Mutating an antibody against a transcriptional activator

The target is a transcriptional activator, or possibly one domain of it. An antibody Fv meets it at a site formed by helices and a connecting loop. All structures and binding outcomes here are computed, not measured.

Target: MKLSKKDYDLLDKELMQFKDIDKSIATRQMELMSKDGINFITYRTNGLLNHPDMIVEKWSDDLILRNMDIFKETVQKLIEEMDNEQKEIFSLHWLNHQYSWEEVMFYINCSKSSIYRKRKAILKIYAKLKGWH

Starting antibody: VH: DVQLQESGPSLVKPSQTLSLTCSVTGDSIARGAWSWIRKFPGNRLEYMGYVDSEDNIYYNPSLKSRISITRDTSKNQYYLDLNSVTTEDTATYYCANFSGVYWGQGTLVTVSA VL: DIVLTQSPATLSVTPGNSVSLSCRASQSVEILLHWYQQKSHESPRLLIKAGSTLLSGIPSRFSGSGSGTDFTLSINSVETEDFGMYFCQQTFEYPPTFGGGTKLEIK

Structure prediction before any mutation:
Amino acid sequence: MKLSKKDYDLLDKELMQFKDIDKSIATRQMELMSKDGINFITYRTNGLLNHPDMIVEKWSDDLILRNMDIFKETVQKLIEEMDNEQKEIFSLHWLNHQYSWEEVMFYINCSKSSIYRKRKAILKIYAKLKGWH
Amino acid sequence: DVQLQESGPSLVKPSQTLSLTCSVTGDSIARGAWSWIRKFPGNRLEYMGYVDSEDNIYYNPSLKSRISITRDTSKNQYYLDLNSVTTEDTATYYCANFSGVYWGQGTLVTVSA
Amino acid sequence: DIVLTQSPATLSVTPGNSVSLSCRASQSVEILLHWYQQKSHESPRLLIKAGSTLLSGIPSRFSGSGSGTDFTLSINSVETEDFGMYFCQQTFEYPPTFGGGTKLEIK
Repeated sequence: MKLSKKDYDLLDKELMQFKDIDKSIATRQMELMSKDGINFITYRTNGLLNHPDMIVEKWSDDLILRNMDIFKETVQKLIEEMDNEQKEIFSLHWLNHQYSWEEVMFYINCSKSSIYRKRKAILKIYAKLKGWH
Repeated sequence: DVQLQESGPSLVKPSQTLSLTCSVTGDSIARGAWSWIRKFPGNRLEYMGYVDSEDNIYYNPSLKSRISITRDTSKNQYYLDLNSVTTEDTATYYCANFSGVYWGQGTLVTVSA
Repeated sequence: DIVLTQSPATLSVTPGNSVSLSCRASQSVEILLHWYQQKSHESPRLLIKAGSTLLSGIPSRFSGSGSGTDFTLSINSVETEDFGMYFCQQTFEYPPTFGGGTKLEIK
């Protein structure tokens, strides 16, 4: 698999969104419920207009939610394929705190060229899982 | 190989500023990030903050208004200033690199009238 | 702040026996949990980083396991030089925080 610098930078930027993915999904679900006039505070159905199956059908039909779910599942598979050092790098740079690459380099205790090779290795796995060749 | 050593006063009066120096040999502080950690009586460790190669800083919010971490690359030293100390600041102070692989030996600072 | 709870507070062991030390986080820290040893009058010494990665020069009788909220440091066949304090630290979220420590002492 041969990836350009732009490809690596794109994949890198996508992974930066993973830390907030659950919040993004919840926000979109709330948006879909608001558009249909569903009242979160209280609603009682007459059995036909606000049926729970209608809510589930709306979510499963929404392309934005489906893409978020695919992204989340893809990154979960990435985490499963990584070795311990790659997980450490992923957690430092892409997860909660998003350490700079200089900080990660010193945390891992490796050279600048080494950390960029390790970054590429992780991004290649992610590209493969996305179906890139 | 890489060595860190703390220096400064062992006794500081309440309300004064605690000032410590970390001298680094075997590596350059112009690269990486460099931390201060303290250990209170009773074995409680507290991460105080760091300074990095671009002079970006992090300070623990519990200390934010009182702490300053600076560096002097020409001397290969970095510094801790902690303002308005109280007896609760009595601790052993350590300098360490960001990864925690290299630590100084620690210096006990007592805050007492 | 993420609270790390270490147990037991004190662990008495006869040299040659094996022990396990526990560190529990108040929320997930993924694998960003590290173990330090501190002997009397010494600075902390990093033993294990990122849950299970043994630092260069650390004896292989030390091992770490766990992820998320529950972590274990294991010492197989404790030696006399192993007695002292053990601390866990998380670096998942600022401020980095430490556990209260486990004292490993001779039985």

Antibody residues carry H: for the heavy chain or L: for the light, and unprefixed residues are the target's. Numbering is sequential along each chain. Initially, the light chain covers the stretch from Asn84 to Tyr99, the heavy chain faces Glu102 and Glu103, and both reach Tyr107. Each variant is compared with its parent, the best design so far.

H:Ser53 in CDR-H2 hydrogen-bonds to Glu102. How would affinity compare with H:S53E?

Prediction: Lower, and the parent stays. The variant has no reliable pose, but a longer, acidic side chain would plausibly lose the hydrogen bond and repel Glu102.

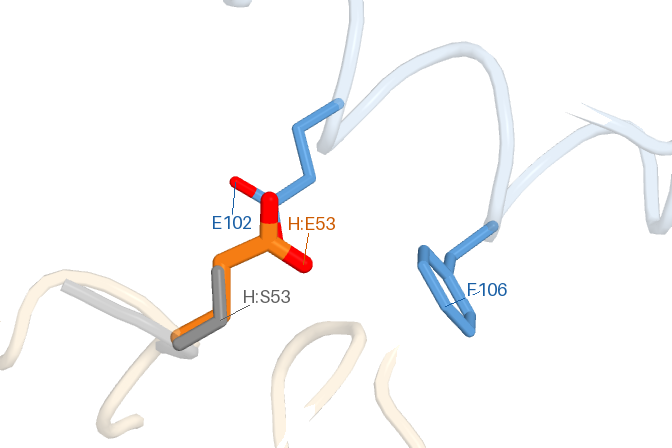
H:S53E is laid onto the parent's pose near Glu102 and Phe106, with the old side chain gray, the new one orange and target residues blue. Dashes in these pictures mark polar contacts in a single prediction; the description keeps to bonds found in a majority of the models.

L:Tyr94 in CDR-L3 rests against Tyr99. Is L:Y94F likely to reinforce the interaction?

Prediction: No, it likely undermines it. The variant cannot be placed with confidence. Since only a hydroxyl is removed, this position may need a polar tip.

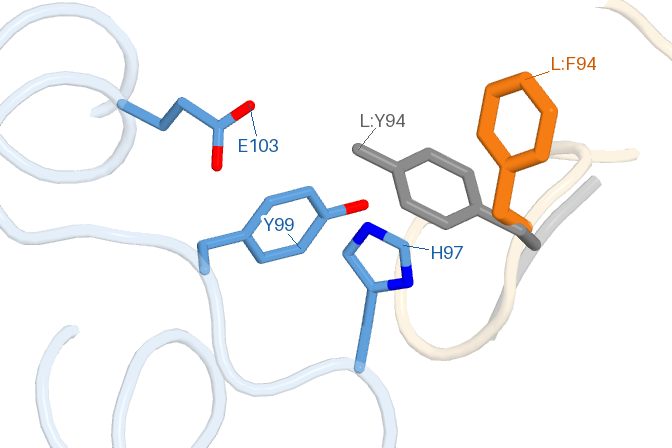
L:Y94F is shown with His97, Tyr99 and Glu103.

H:Ser99 in CDR-H3 grazes Phe106 and Tyr107. Does H:S99R help or hurt?

Prediction: It hurts. No dependable pose emerges, so it is only a guess that arginine is too bulky for the space beside these rings.

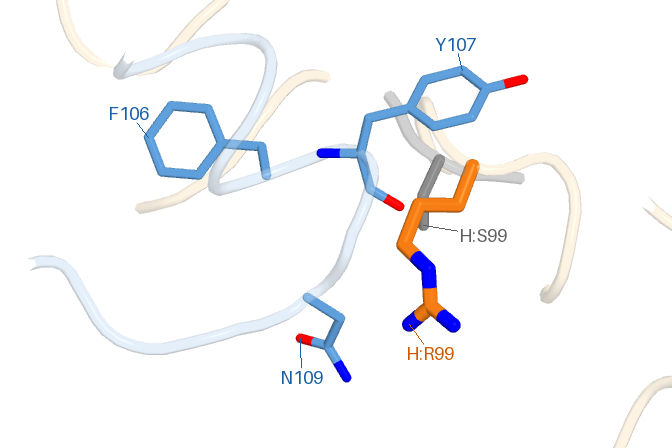
H:S99R is shown with Phe106, Tyr107 and Asn109.

L:Glu30 in CDR-L1 lies against Leu95, and L:Tyr94 against Tyr99. Imagine a variant with both L:E30W and L:Y94K. How would its affinity compare?

Prediction: Far higher, and it becomes the parent. L:Trp30 reaches beyond Leu95 to Phe18 and Ile79, a hydrophobic patch that should suit an indole better than a carboxylate. L:Lys94 still leans on Tyr99, while adding backbone-mediated hydrogen bonds with Gln98 and a salt bridge to Glu103. Both changes look useful, but their shares of the gain cannot be separated.

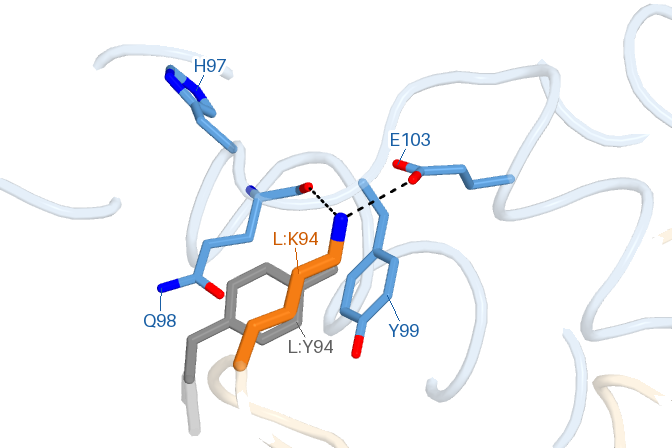
L:Y94K is shown with His97, Gln98, Tyr99 and Glu103.

H:Ile29 in CDR-H1 makes no lasting contact with the target. Is H:I29V likely to strengthen binding?

Prediction: No, binding is likely left as is, and the mutation is not kept. Valine also stays clear of the target, which probably explains the indifference.

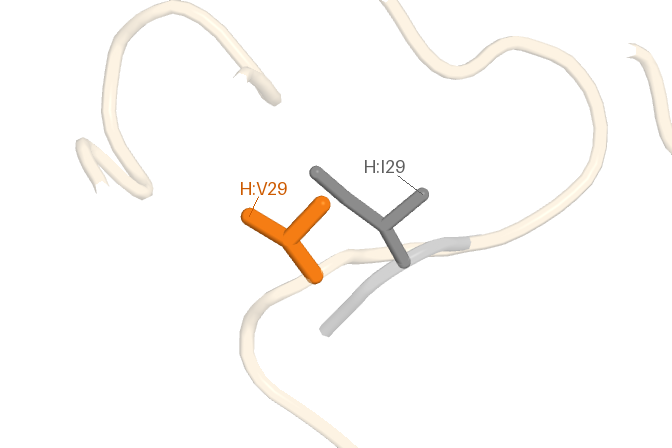
H:I29V is shown with no target residue near enough to draw.

H:Gly32 in CDR-H1 just brushes Phe106. Does H:G32A help or hurt?

Prediction: Neither, so glycine stays. Alanine touches Phe106 just as lightly, and although H:Ser53 now settles against that ring, this apparently adds little.

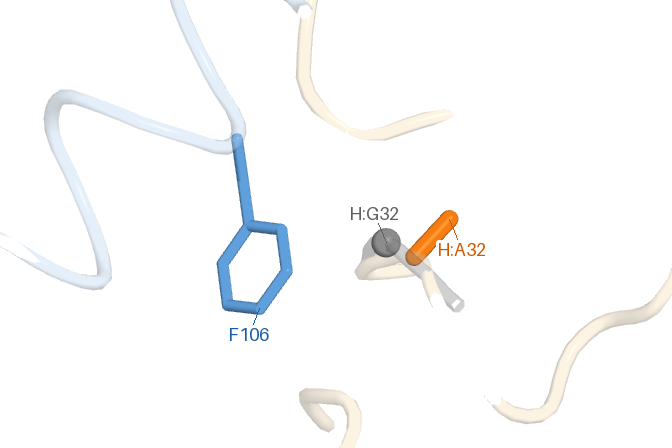
H:G32A is shown with Phe106.

L:Phe92 in CDR-L3 packs against Leu95 and Asn96, and its backbone hydrogen-bonds to Asn96. What would L:F92Q do to affinity?

Prediction: Lower it. Glutamine keeps the backbone bond and adds hydrogen bonds to the side chain and backbone of Ser91. However, the ring's packing disappears, as does that of L:Ala50 against Glu88. The new bonds probably cannot repay the lost nonpolar contact, since polar groups must give up water to form them.

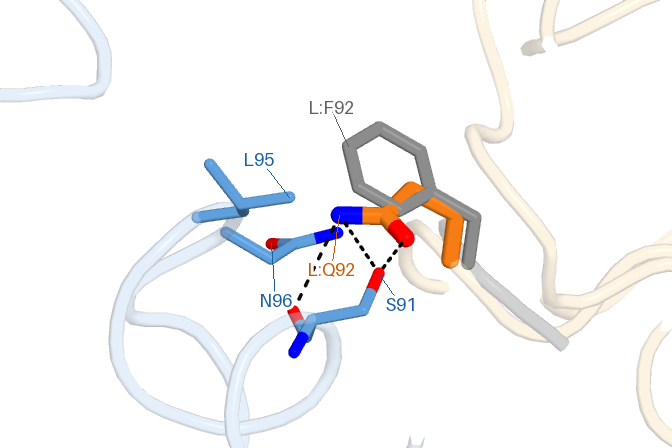
L:F92Q is shown with Ser91, Leu95 and Asn96.

L:Lys94 hydrogen-bonds with Gln98, lies along Tyr99 and pairs with Glu103. Is L:K94N likely to reinforce the interaction?

Prediction: No, it likely weakens it. Asparagine trades all those contacts for packing against His97. The backbone bond from L:Thr91 moves from Tyr99 to His97, H:Ala33 and H:Asp52 leave Phe106, and H:Asp52 nears the like-charged Glu103, although H:Ser99 gains packing against Tyr107. Lysine's reach and charge seem to hold both chains in register. This supports a role for lysine without revealing how much L:Trp30 contributes.

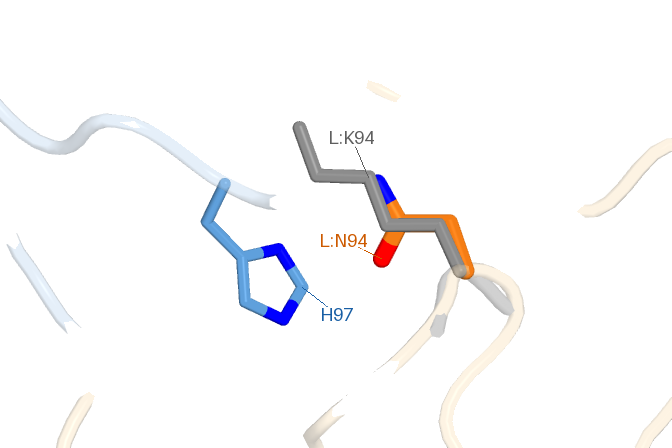
L:K94N is shown with His97, the parent laid onto the variant's pose.

L:Lys49, a framework residue, forms a salt bridge with Glu88. Does L:K49Y help or hurt?

Prediction: It hurts badly, and no trustworthy pose remains. Tyrosine is neutral and bulkier, so loss of the salt bridge is a likely cause, perhaps with crowding. Even a residue outside the CDRs can be central to an interface.

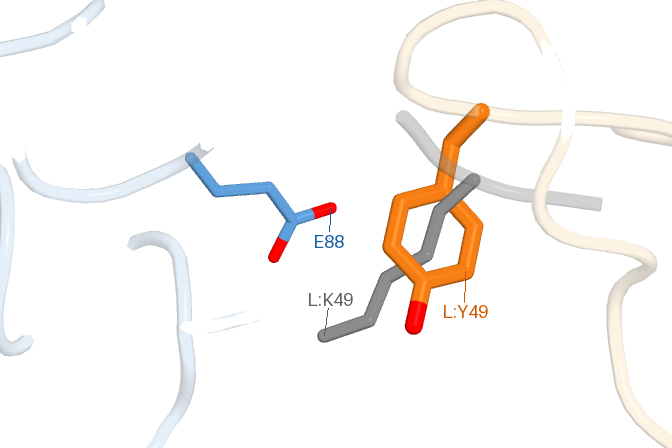
L:K49Y is shown with Glu88.

L:Ser52 in CDR-L2 only skims Asn84. How would a variant with L:S52L compare in affinity?

Prediction: Roughly the same, so serine stays. Leucine does pack against Asn84, but a nonpolar side chain probably gains little from meeting a polar amide.

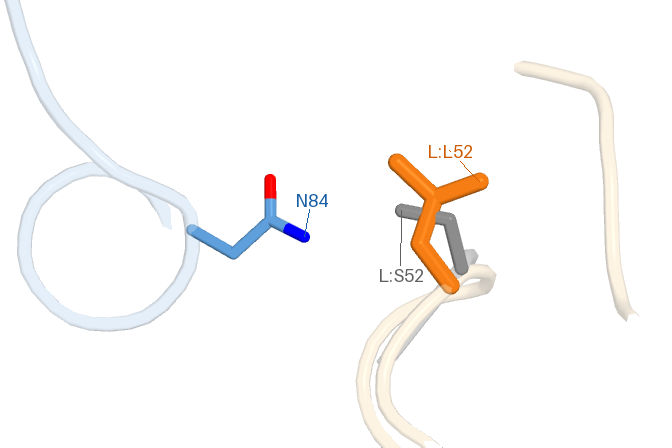
L:S52L is shown with Asn84.

In the current parent, H:Ser53 makes only glancing contact with Phe106. Is H:S53T likely to reinforce the interaction?

Prediction: Yes, and this variant becomes the parent. Threonine has no steady partner on the target, so the contacts do not explain the gain. Its small, branched side chain might help shape the loop.

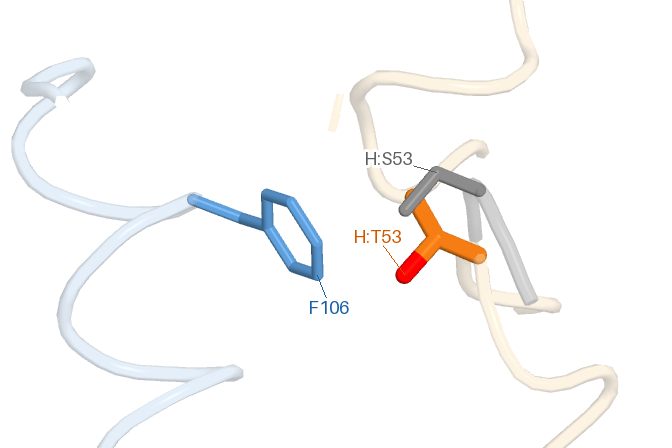
H:S53T is shown with Phe106.

L:Glu93 in CDR-L3 now lightly touches Asn96 and Gln98. Does L:E93S help or hurt?

Prediction: Neither, and the parent is retained. Serine brushes the same residues, suggesting that glutamate's length and charge matter little here.

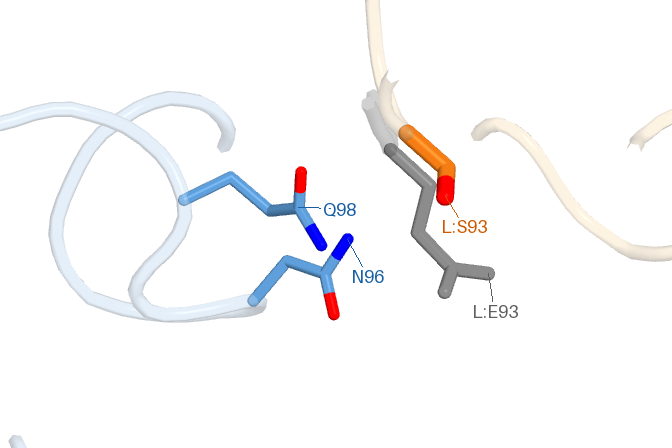
L:E93S is shown with Asn96 and Gln98.

H:Thr53 has no persistent target contact. Imagine a variant differing only by H:T53K. How would its affinity compare?

Prediction: Lower. Lysine gains packing against Phe106 but forms no salt bridge with nearby Glu102. With glutamate also unfavorable here, the position seems to prefer a small, neutral side chain to a long one of either charge.

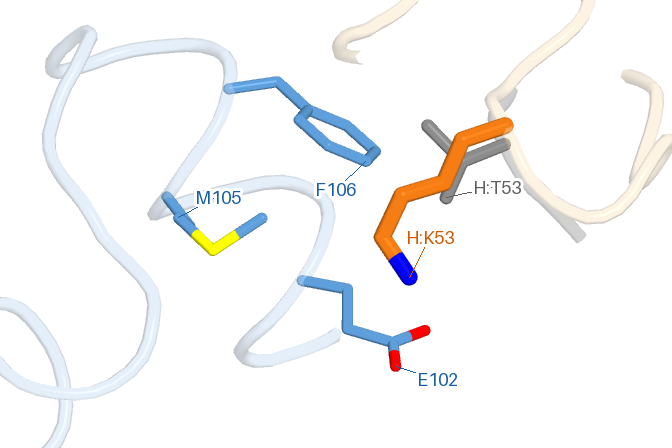
H:T53K is shown with Glu102, Met105 and Phe106.

H:Ala33 in CDR-H1 sits against Phe106. Is H:A33I likely to strengthen binding?

Prediction: Yes, and the mutation is carried into a new parent. Isoleucine packs against both Glu103 and Phe106. Nearby, H:Thr53 gains a hydrogen bond to Glu102, while H:Asp52 loses its packing with Phe106. The larger side chain probably fills space that alanine leaves empty.

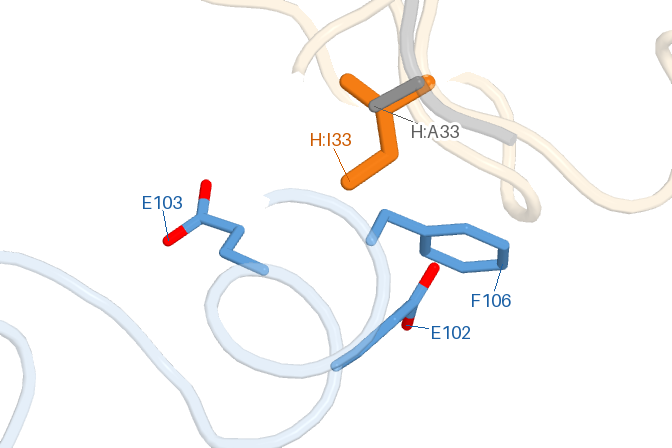
H:A33I is shown with Glu102, Glu103 and Phe106.

In CDR-H1, H:Ile29 remains away from the target and H:Arg31 scarcely reaches Phe106. Does combining H:I29V with H:R31N help or hurt?

Prediction: Neither, and the pair is not kept. Valine makes no stable contact and asparagine only grazes Phe106, so both positions appear peripheral.

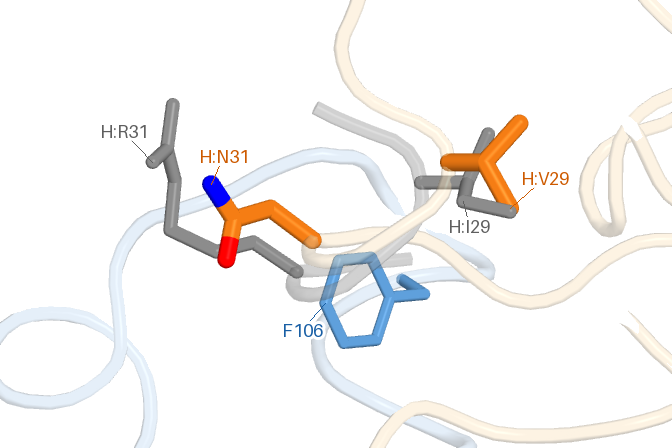
H:R31N and H:I29V are shown with Phe106.

H:Glu54 in CDR-H2 sits close to Glu102, another negative charge. How would affinity compare after H:E54K?

Prediction: About the same, so glutamate stays. Lysine removes the like-charge pairing but hardly touches Glu102. Water may screen these charges enough that reversing one brings little benefit.

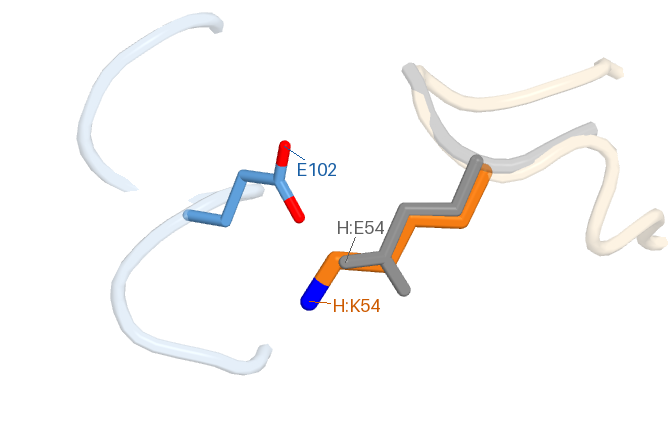
H:E54K is shown with Glu102.

H:Phe98 in CDR-H3 nestles among Tyr99, Glu103, Phe106 and Tyr107. Is H:F98W likely to reinforce the interaction?

Prediction: No, it likely undermines it. Tryptophan keeps the same neighbors and adds a hydrogen bond to the backbone of Glu103, so the contacts alone do not account for the loss. The larger ring may strain a space that phenylalanine already fills.

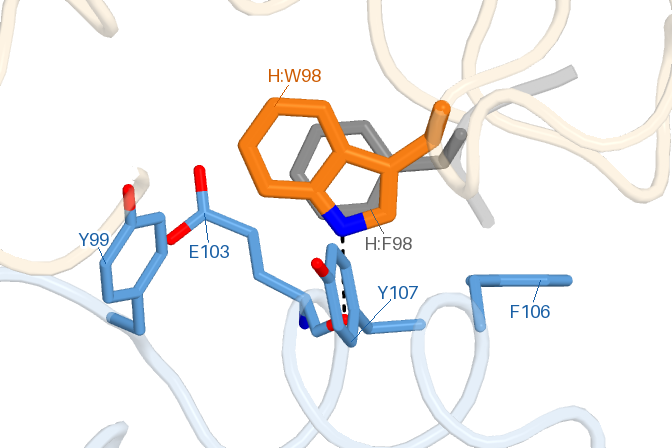
H:F98W is shown with Tyr99, Glu103, Phe106 and Tyr107.

The best design overall carries L:E30W, L:Y94K, H:S53T and H:A33I. Its interface is modelled with confidence, and it is predicted to bind far better than the starting antibody.

Final antibody: VH: DVQLQESGPSLVKPSQTLSLTCSVTGDSIARGIWSWIRKFPGNRLEYMGYVDTEDNIYYNPSLKSRISITRDTSKNQYYLDLNSVTTEDTATYYCANFSGVYWGQGTLVTVSA VL: DIVLTQSPATLSVTPGNSVSLSCRASQSVWILLHWYQQKSHESPRLLIKAGSTLLSGIPSRFSGSGSGTDFTLSINSVETEDFGMYFCQQTFEKPPTFGGGTKLEIK

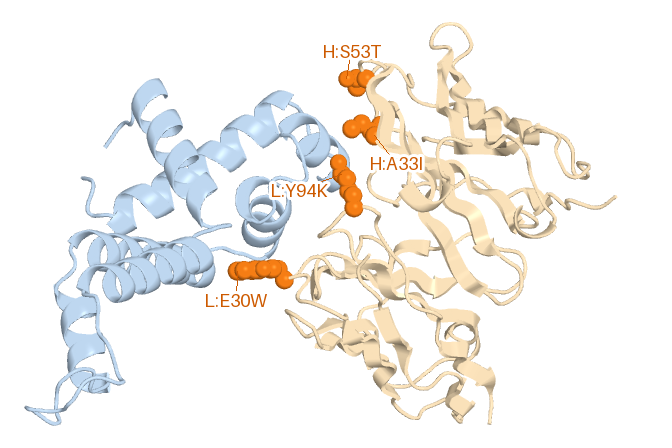
The final complex shows the target in pale blue, the antibody in pale orange and side chains that differ from the start as orange spheres.

The predictions favor lysines that pair directly with the target's acids: L:Lys49 with Glu88, and L:Lys94 with Glu103. They also favor aromatic rings on its nonpolar surfaces, with L:Phe92 against Leu95 and H:Phe98 among Tyr99, Phe106 and Tyr107. L:Trp30 on Phe18, Ile79 and Leu95 fits this pattern, though it is never tested alone. Near Glu102 and Phe106, the preference is for a branched hydrophobic residue, H:Ile33, and a small polar one, H:Thr53.

The same predictions argue against giving up either lysine's salt bridge, trading the L:Phe92 ring for hydrogen bonds, enlarging H:Phe98, or replacing H:Thr53 with a long, charged side chain. Little is expected from the mutations tried at the margins, and an added contact does not by itself mean stronger predicted binding.